Mutating a minibinder against a UspA-family protein

The target was a nucleotide-binding universal stress protein of the UspA family, from Alphaproteobacteria.

Target sequence: MIERIVVGTDGSGEAERAVIWAGELAANLDAELLVVHVFETDPARLPGGYAVLSEDELRRLREQAQRCLDGDWTACLKDASARFRTIRIEGNAAGALIDLAEREEADLLVAGSRGRGGFAELLLGSVGHQLVLHAKVPVTIVPSR

Starting binder, 63 residues: MSKVKISKELLEELIEINKSLLEKYDDGVGMFAYKGYKFKIFKDNEIEVRDKNGEEVELILEE

This is the structural model for those sequences.
Amino acid sequence: MIERIVVGTDGSGEAERAVIWAGELAANLDAELLVVHVFETDPARLPGGYAVLSEDELRRLREQAQRCLDGDWTACLKDASARFRTIRIEGNAAGALIDLAEREEADLLVAGSRGRGGFAELLLGSVGHQLVLHAKVPVTIVPSR
Amino acid sequence: MSKVKISKELLEELIEINKSLLEKYDDGVGMFAYKGYKFKIFKDNEIEVRDKNGEEVELILEE
Repeated sequence: MIERIVVGTDGSGEAERAVIWAGELAANLDAELLVVHVFETDPARLPGGYAVLSEDELRRLREQAQRCLDGDWTACLKDASARFRTIRIEGNAAGALIDLAEREEADLLVAGSRGRGGFAELLLGSVGHQLVLHAKVPVTIVPSR
Repeated sequence: MSKVKISKELLEELIEINKSLLEKYDDGVGMFAYKGYKFKIFKDNEIEVRDKNGEEVELILEE
């Protein structure tokens, strides 16, 4: 029985499609949806690394990410009947999502695809690839249109 | 050929929820991953399972 679903978002179009699909699924199953954004903290994954940003700049970026997560990035869920909440965490995106899904006892992870690679093929970003390989719960990949 | 085990109940749930993707997209493939294996669900209810290298995998249903 699927009672808790985690969907990752970074505000991209791919993520929005995944959020919409996950919201419809959660409503149909009467499951809780966790809409999760991972704020990347790995210096190797940021332009210029954290060393070029002041503490005030980092604080503002974290606040902006939270506002987007609570606003534009979940606006597509406002008319859905899904029960959802937003969660912002920090760290490596795939690892943080997997760890969160375990802590929250999620039954399903949902991620968007980058596109299609041909008939019956989906293109994955780096996070999607890592979820497919390492998640301990099932992962649904939502195709782009 | 390698093998992946999945409970019948879990497989049926995953098939059901991923069938909604078949209805939304014209070329009609639902996909989910489980334990590092990729499951593709086709409109005729056929399921194809492949490992991380793209090699076909035998599906073993557990009671």

All complexes were modeled, and the binding outcomes drawn from them are predictions, not measurements.

The candidate containing D26Y+V29M+A33V was predicted to bind far more loosely than its parent, the starting design. No reliable complex emerged. In the parent, loop residue D26 had no lasting target contact, V29 lay against target A120, and A33, in strand 2, touched target V132 while pairing backbones with V139. A branched valine may have crowded that pairing.

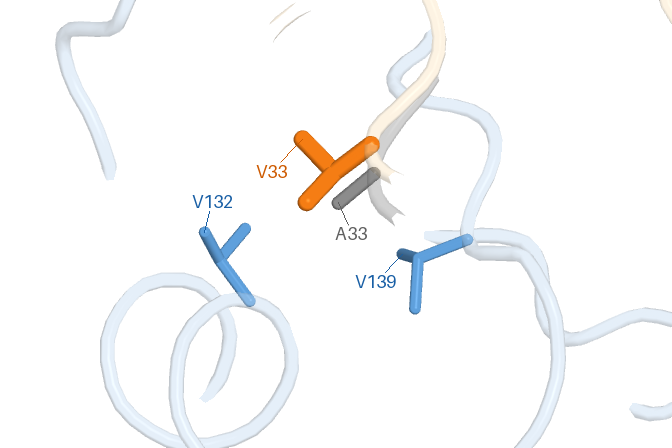
A33V beside target V132 and V139, with the old side chain gray, the new one orange and target residues blue. Throughout, dashed lines are the polar contacts of just the one model drawn; the description keeps to bonds found in a majority of the models.

With I17L+K24R+D27N, the predicted outcome was a steep decline, without a credible pose. In the parent's helix 1, I17 had rested on target I2 and L25, and K24 had formed a salt bridge with target E24. Loop residue D27 had paired with target R116, a charge attraction that neutral asparagine cannot supply. The mutations' separate effects were unresolved.

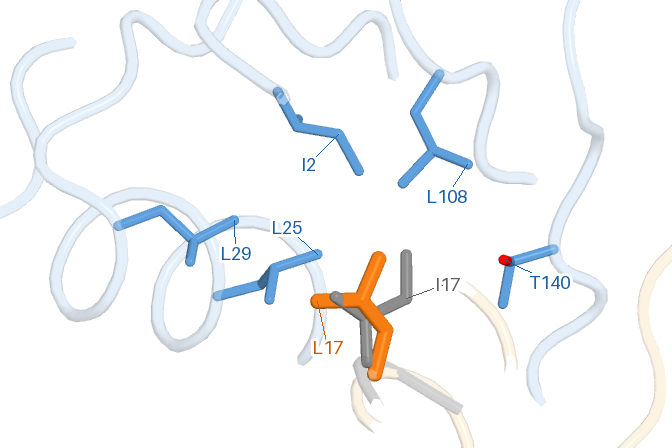
I17L among target I2, L25, L29, L108 and T140.

The Y25F+M31Y+K38Q variant was a better predicted binder and became the parent. Binder loop residue 25 gave up a hydrogen bond to the backbone of target P143 but, as phenylalanine, contacted R116, I141 and P143. Y31 kept the backbone pairing with target I141 and traded contact with L122 for G118 and F119. Q38, in strand 3, moved from target V132 to F119, and binder D26 gained a backbone hydrogen bond with R116. Closer packing around this target loop may have helped, though no single mutation could be credited.

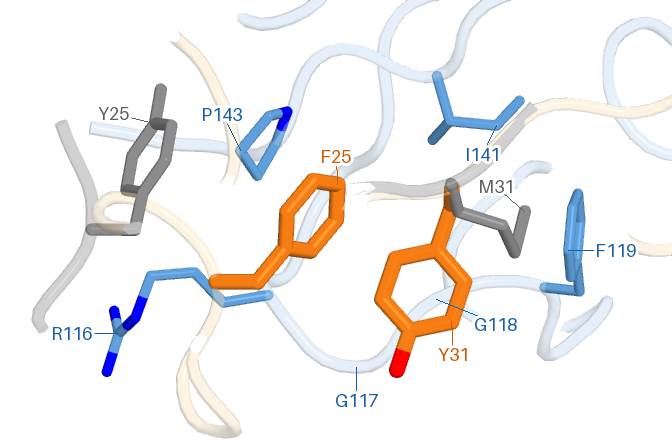
Y25F and M31Y near target R116, G118, F119, I141 and P143, with the old binder laid onto the new pose.

The I17R+L21I+F32M form performed far worse than the parent in the prediction, yielding no dependable pose. Binder I17 had sat among target I2, L25 and L108, L21 had met W21 and V142, and F32 had only grazed the target. Placing a charged arginine in the hydrophobic patch was a plausible cause.

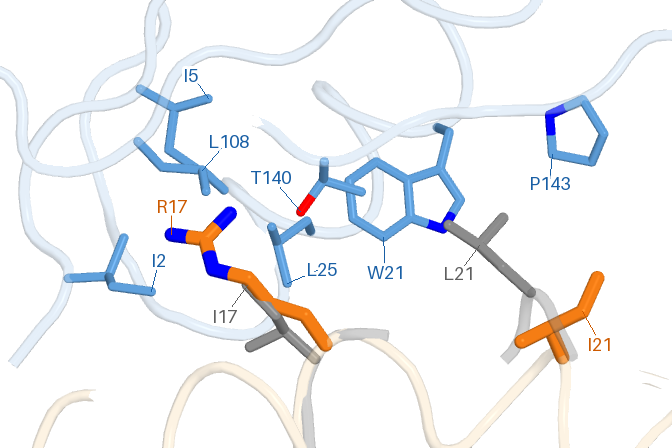
I17R and L21I near target I2, W21, L25 and L108, with the variant laid onto the earlier design's pose.

The predicted consequence of L21F+F39M+K52R was weakened binding. Binder F21 kept contact with target W21 but exchanged V142 for L25, while M39 still only brushed F119 and R52 stayed on L133. Hydrogen bonds from binder N18 to target T140 and from S20 to W21 disappeared, suggesting that the larger ring may have disturbed the seating of helix 1.

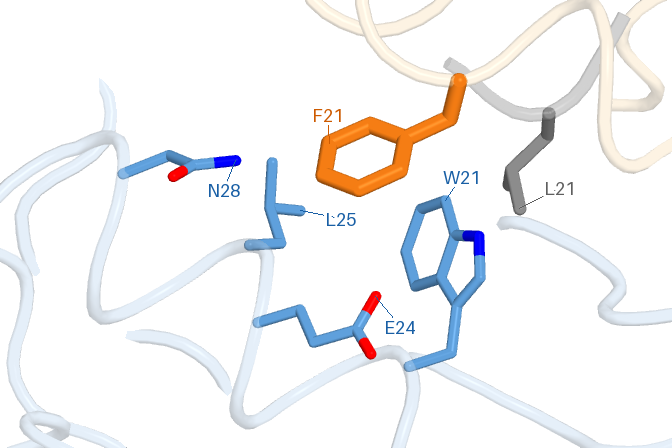
L21F beside target W21, E24, L25 and N28, with the old binder laid onto the new pose.

After L21I+Y31F+F32R, the binder's predicted hold was much looser, and no pose could be trusted. The mutations reshaped the side chain facing target W21 and V142, removed the hydroxyl of binder Y31, and put a charge near target F119, V139 and T140. Both candidates carrying I21 had now lost their pose, but each had also changed position 32.

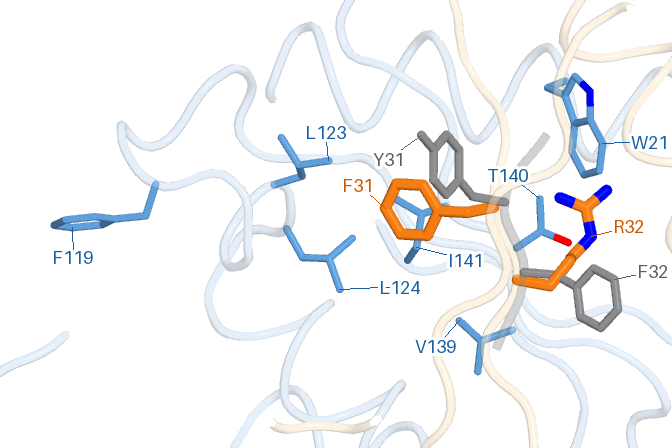
Y31F and F32R near target W21, F119, V139, T140 and I141.

The sequence containing F39L alone was predicted to bind far more loosely. Either side chain at this strand 3 position scarcely reached target F119, so direct contacts did not explain the result. The pose shifted, however: binder N18 and S20 lost their hydrogen bonds and L21 left target V142, although K24 regained its salt bridge. F39 may have supported the binder's own fold.

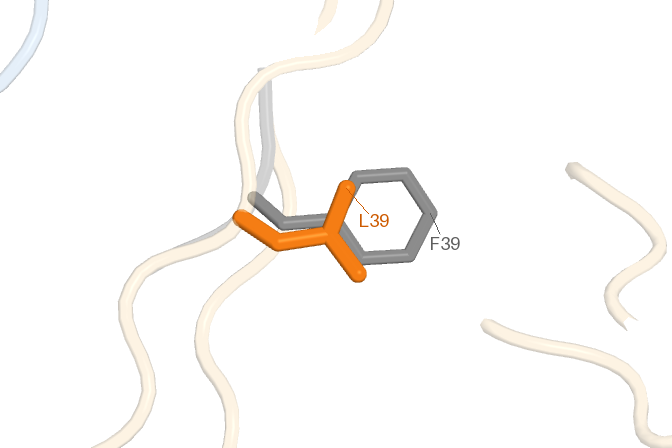
F39L, with no target residue close enough to be drawn.

Introducing A33I+G36I+Q38W brought a sharp predicted decline and left no convincing complex. Binder A33 had fitted against target F119 and V132, loop residue G36 had skimmed V132 and L133, and Q38 had touched F119. Branching beside the paired backbone, or the loss of a flexible glycine, could have been responsible.

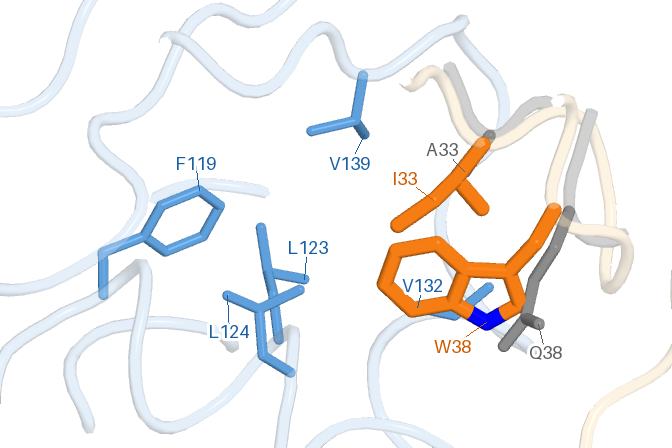
A33I and Q38W near target F119, L123, L124, V132 and V139.

The K5F+K24F+Q38T variant was a worse predicted binder than the parent. Binder position 5 stayed clear of the target, and F24 only grazed P143, so neither ring found useful packing. The shorter T38 lost target F119 and barely reached V132. Hydrogen bonds from binder E13 to target M1 and from D26 to R116 also vanished.

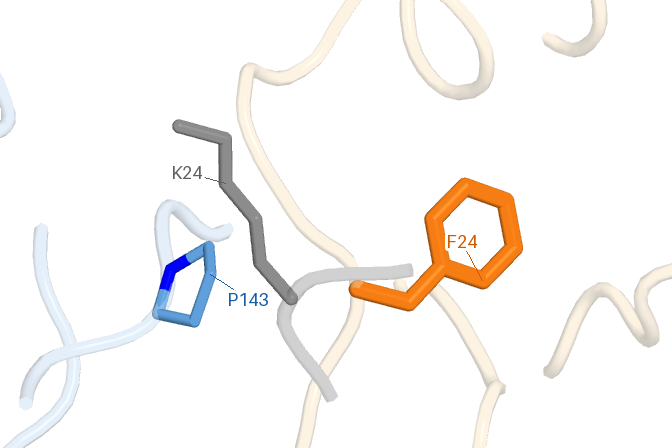
K24F beside target P143.

The F32H form performed far better in the prediction and became the parent. Where phenylalanine had only brushed target F119, V139 and T140, histidine settled against T140 and hydrogen-bonded to it. Binder N18 lost its own bond to T140, while I17 gained contact with W21 and T140. A compact ring able to donate or accept a hydrogen bond apparently suited the threonine hydroxyl.

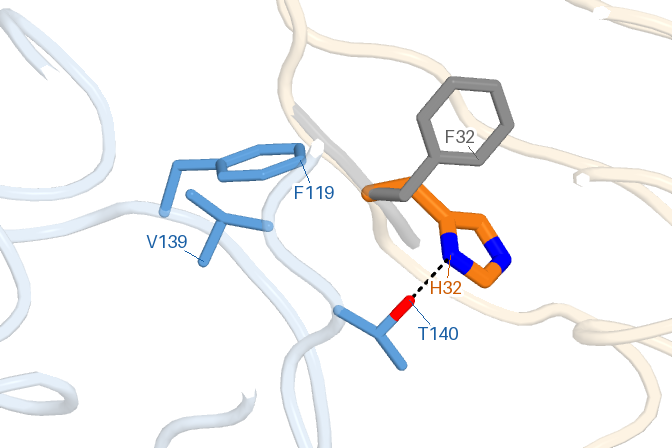
F32H beside target F119, V139 and T140.

Weaker binding was the predicted result of E13F+A33M+Q38W. Binder F13 reached target L108 but lost the hydrogen bond to the backbone of M1. M33 extended to target L131 and I141, and W38 spread over F119, L122, L123 and V132. Binder I17, meanwhile, left target I2. The added hydrophobic contact did not pay off, perhaps because bulk displaced the existing fit.

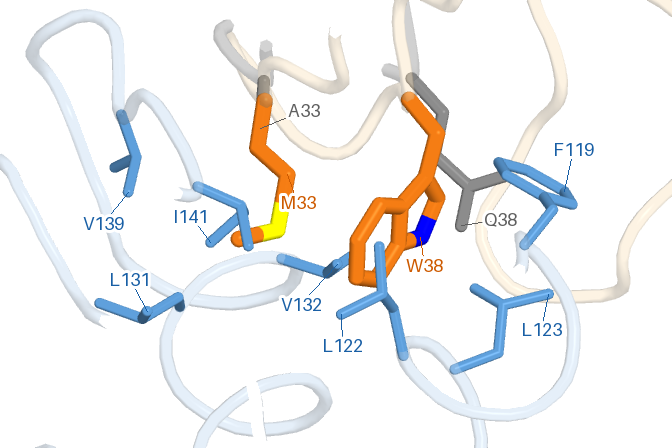
A33M and Q38W among target F119, L122, L123, L131, V132 and I141.

With Y31N, the predicted hold was neither tighter nor looser, and the parent was retained. Asparagine gave up the tyrosine's packing against target G117, G118, F119 and I141 but preserved the backbone hydrogen bond to I141. This suggested that strand pairing mattered more here than the ring.

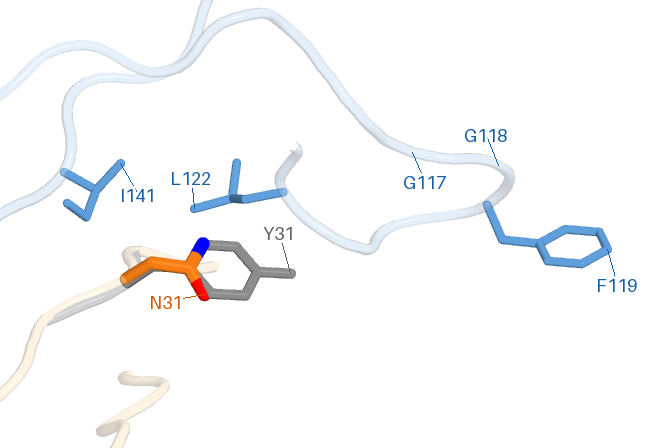
Y31N near target G117, G118, F119, L122 and I141.

The candidate containing K35R+F39Y+K52R was predicted to bind about as tightly as the parent and was not kept. Binder loop residue 35, formerly just grazing target A135, formed a backbone hydrogen bond with it, while R52 eased away from L133. Y39 remained marginal to target F119; unlike leucine, it retained an aromatic ring, which may explain why it was tolerated.

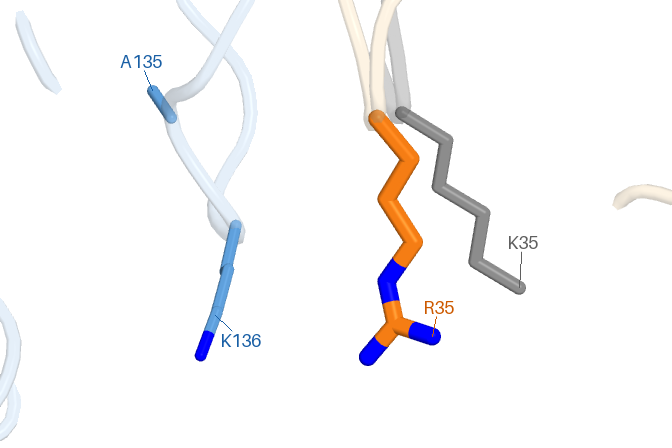
K35R beside target A135 and K136.

The mutation H32Y produced a large predicted decline. Tyrosine still lay against target T140 but made no hydrogen bond to it, and binder I17 lost T140 while L21 lost V142. Together with the phenylalanine result, this implied that the site rewarded histidine's size and well-placed nitrogen, more than aromatic character alone.

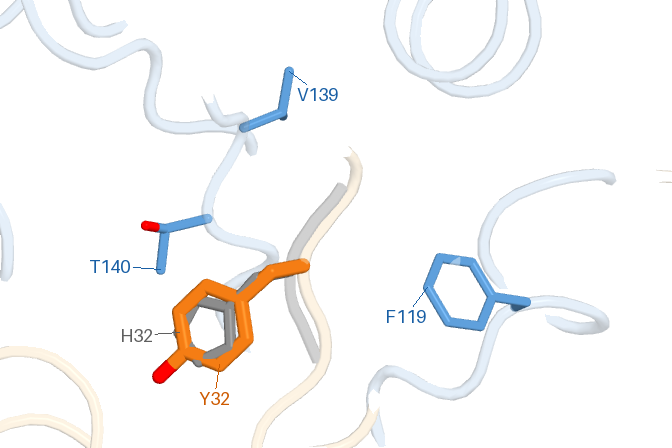
H32Y beside target F119, V139 and T140.

The E13I+L21F+F25L variant was a much worse predicted binder. Binder I13 kept target I2 but lost M1. F21 again exchanged V142 for L25, the smaller L25 of the binder also lost V142, and Y31 no longer packed against I141. Weaker coverage of this hydrophobic target strand was a possible reason.

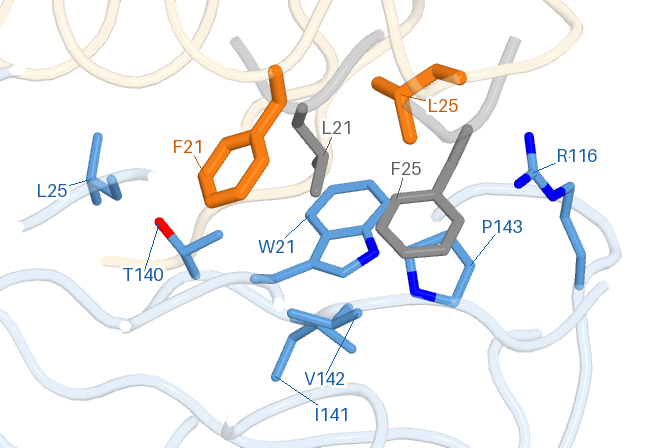
L21F and F25L near target W21, L25, T140, V142 and P143.

The E13R+Y31R+K52R form performed on a par with the parent in the prediction and did not replace it. Binder R31 kept its pairing with target I141, hydrogen-bonded to the backbone of F119 and A120, and formed a salt bridge with E121, but also approached the like-charged R116. R13 lost target M1, and R52 stayed on L133. Gains and losses may have canceled.

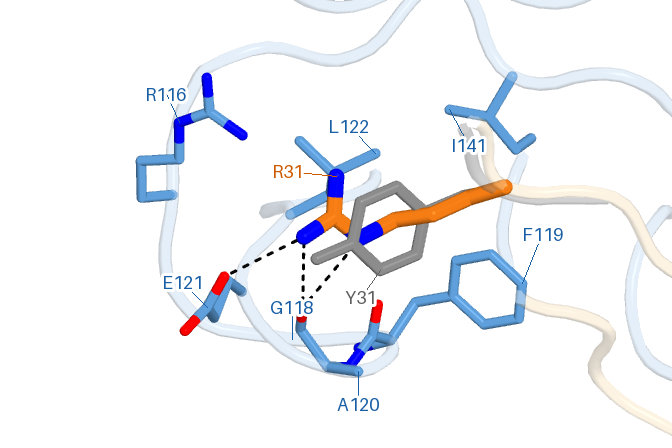
Y31R among target R116, F119, A120, E121, L122 and I141.

For L14A+A33L+Q38Y, the predicted consequence was weakened binding. Shortening binder L14 in helix 1 removed its light touch on target P138, which L10 also lost. L33 added target L131 and V139 to its packing, and Y38 covered F119, L122, L123 and V132. Enlarging positions 33 and 38 together again brought more contact without benefit, although the trimmed leucine may have contributed.

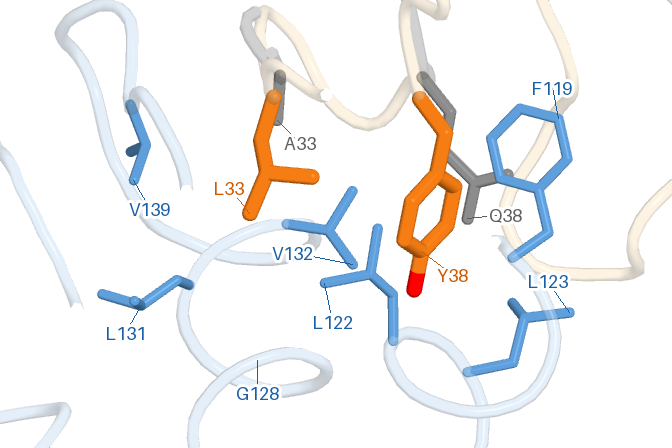
A33L and Q38Y among target F119, L122, L123, L131, V132 and V139.

The best design overall carried Y25F+M31Y+F32H+K38Q. Its interface was modeled with confidence, and it was predicted to bind far better than the starting design.

Final binder: MSKVKISKELLEELIEINKSLLEKFDDGVGYHAYKGYQFKIFKDNEIEVRDKNGEEVELILEE

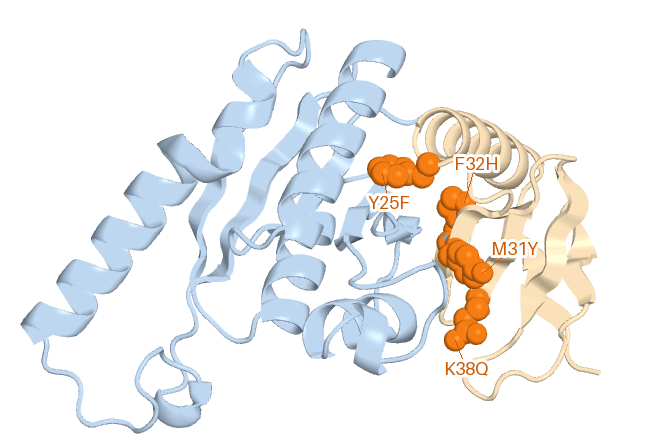
The final complex, with the target pale blue, the binder pale orange and side chains that differ from the start shown as orange spheres.

The predictions favored a binder that paired its backbone with target V139 and I141, through positions 33 and 31, and placed histidine between them to hydrogen-bond with T140. Phenylalanine and tyrosine served far less well at 32, whereas position 31 tolerated tyrosine, asparagine or arginine. Alanine was preferred at 33 and glutamine at 38, beside target V132 and F119. Every candidate enlarging position 33 fared worse, and those with valine or isoleucine lost their pose, though all carried other mutations.

The favored design also laid hydrophobic I17, L21 and F25 over target I2, W21, L108, V142 and P143, flanked by E13 bonding to target M1 and K24 pairing with E24. Binder Y34 covered target P138, and K52 met L133. Although the evidence came from combined mutations, the predictions argued against charge at 17 and against isoleucine or phenylalanine at 21. They also favored keeping an aromatic ring at 39, despite its slight target contact, and gave no reason to add bulk merely to touch more of the target.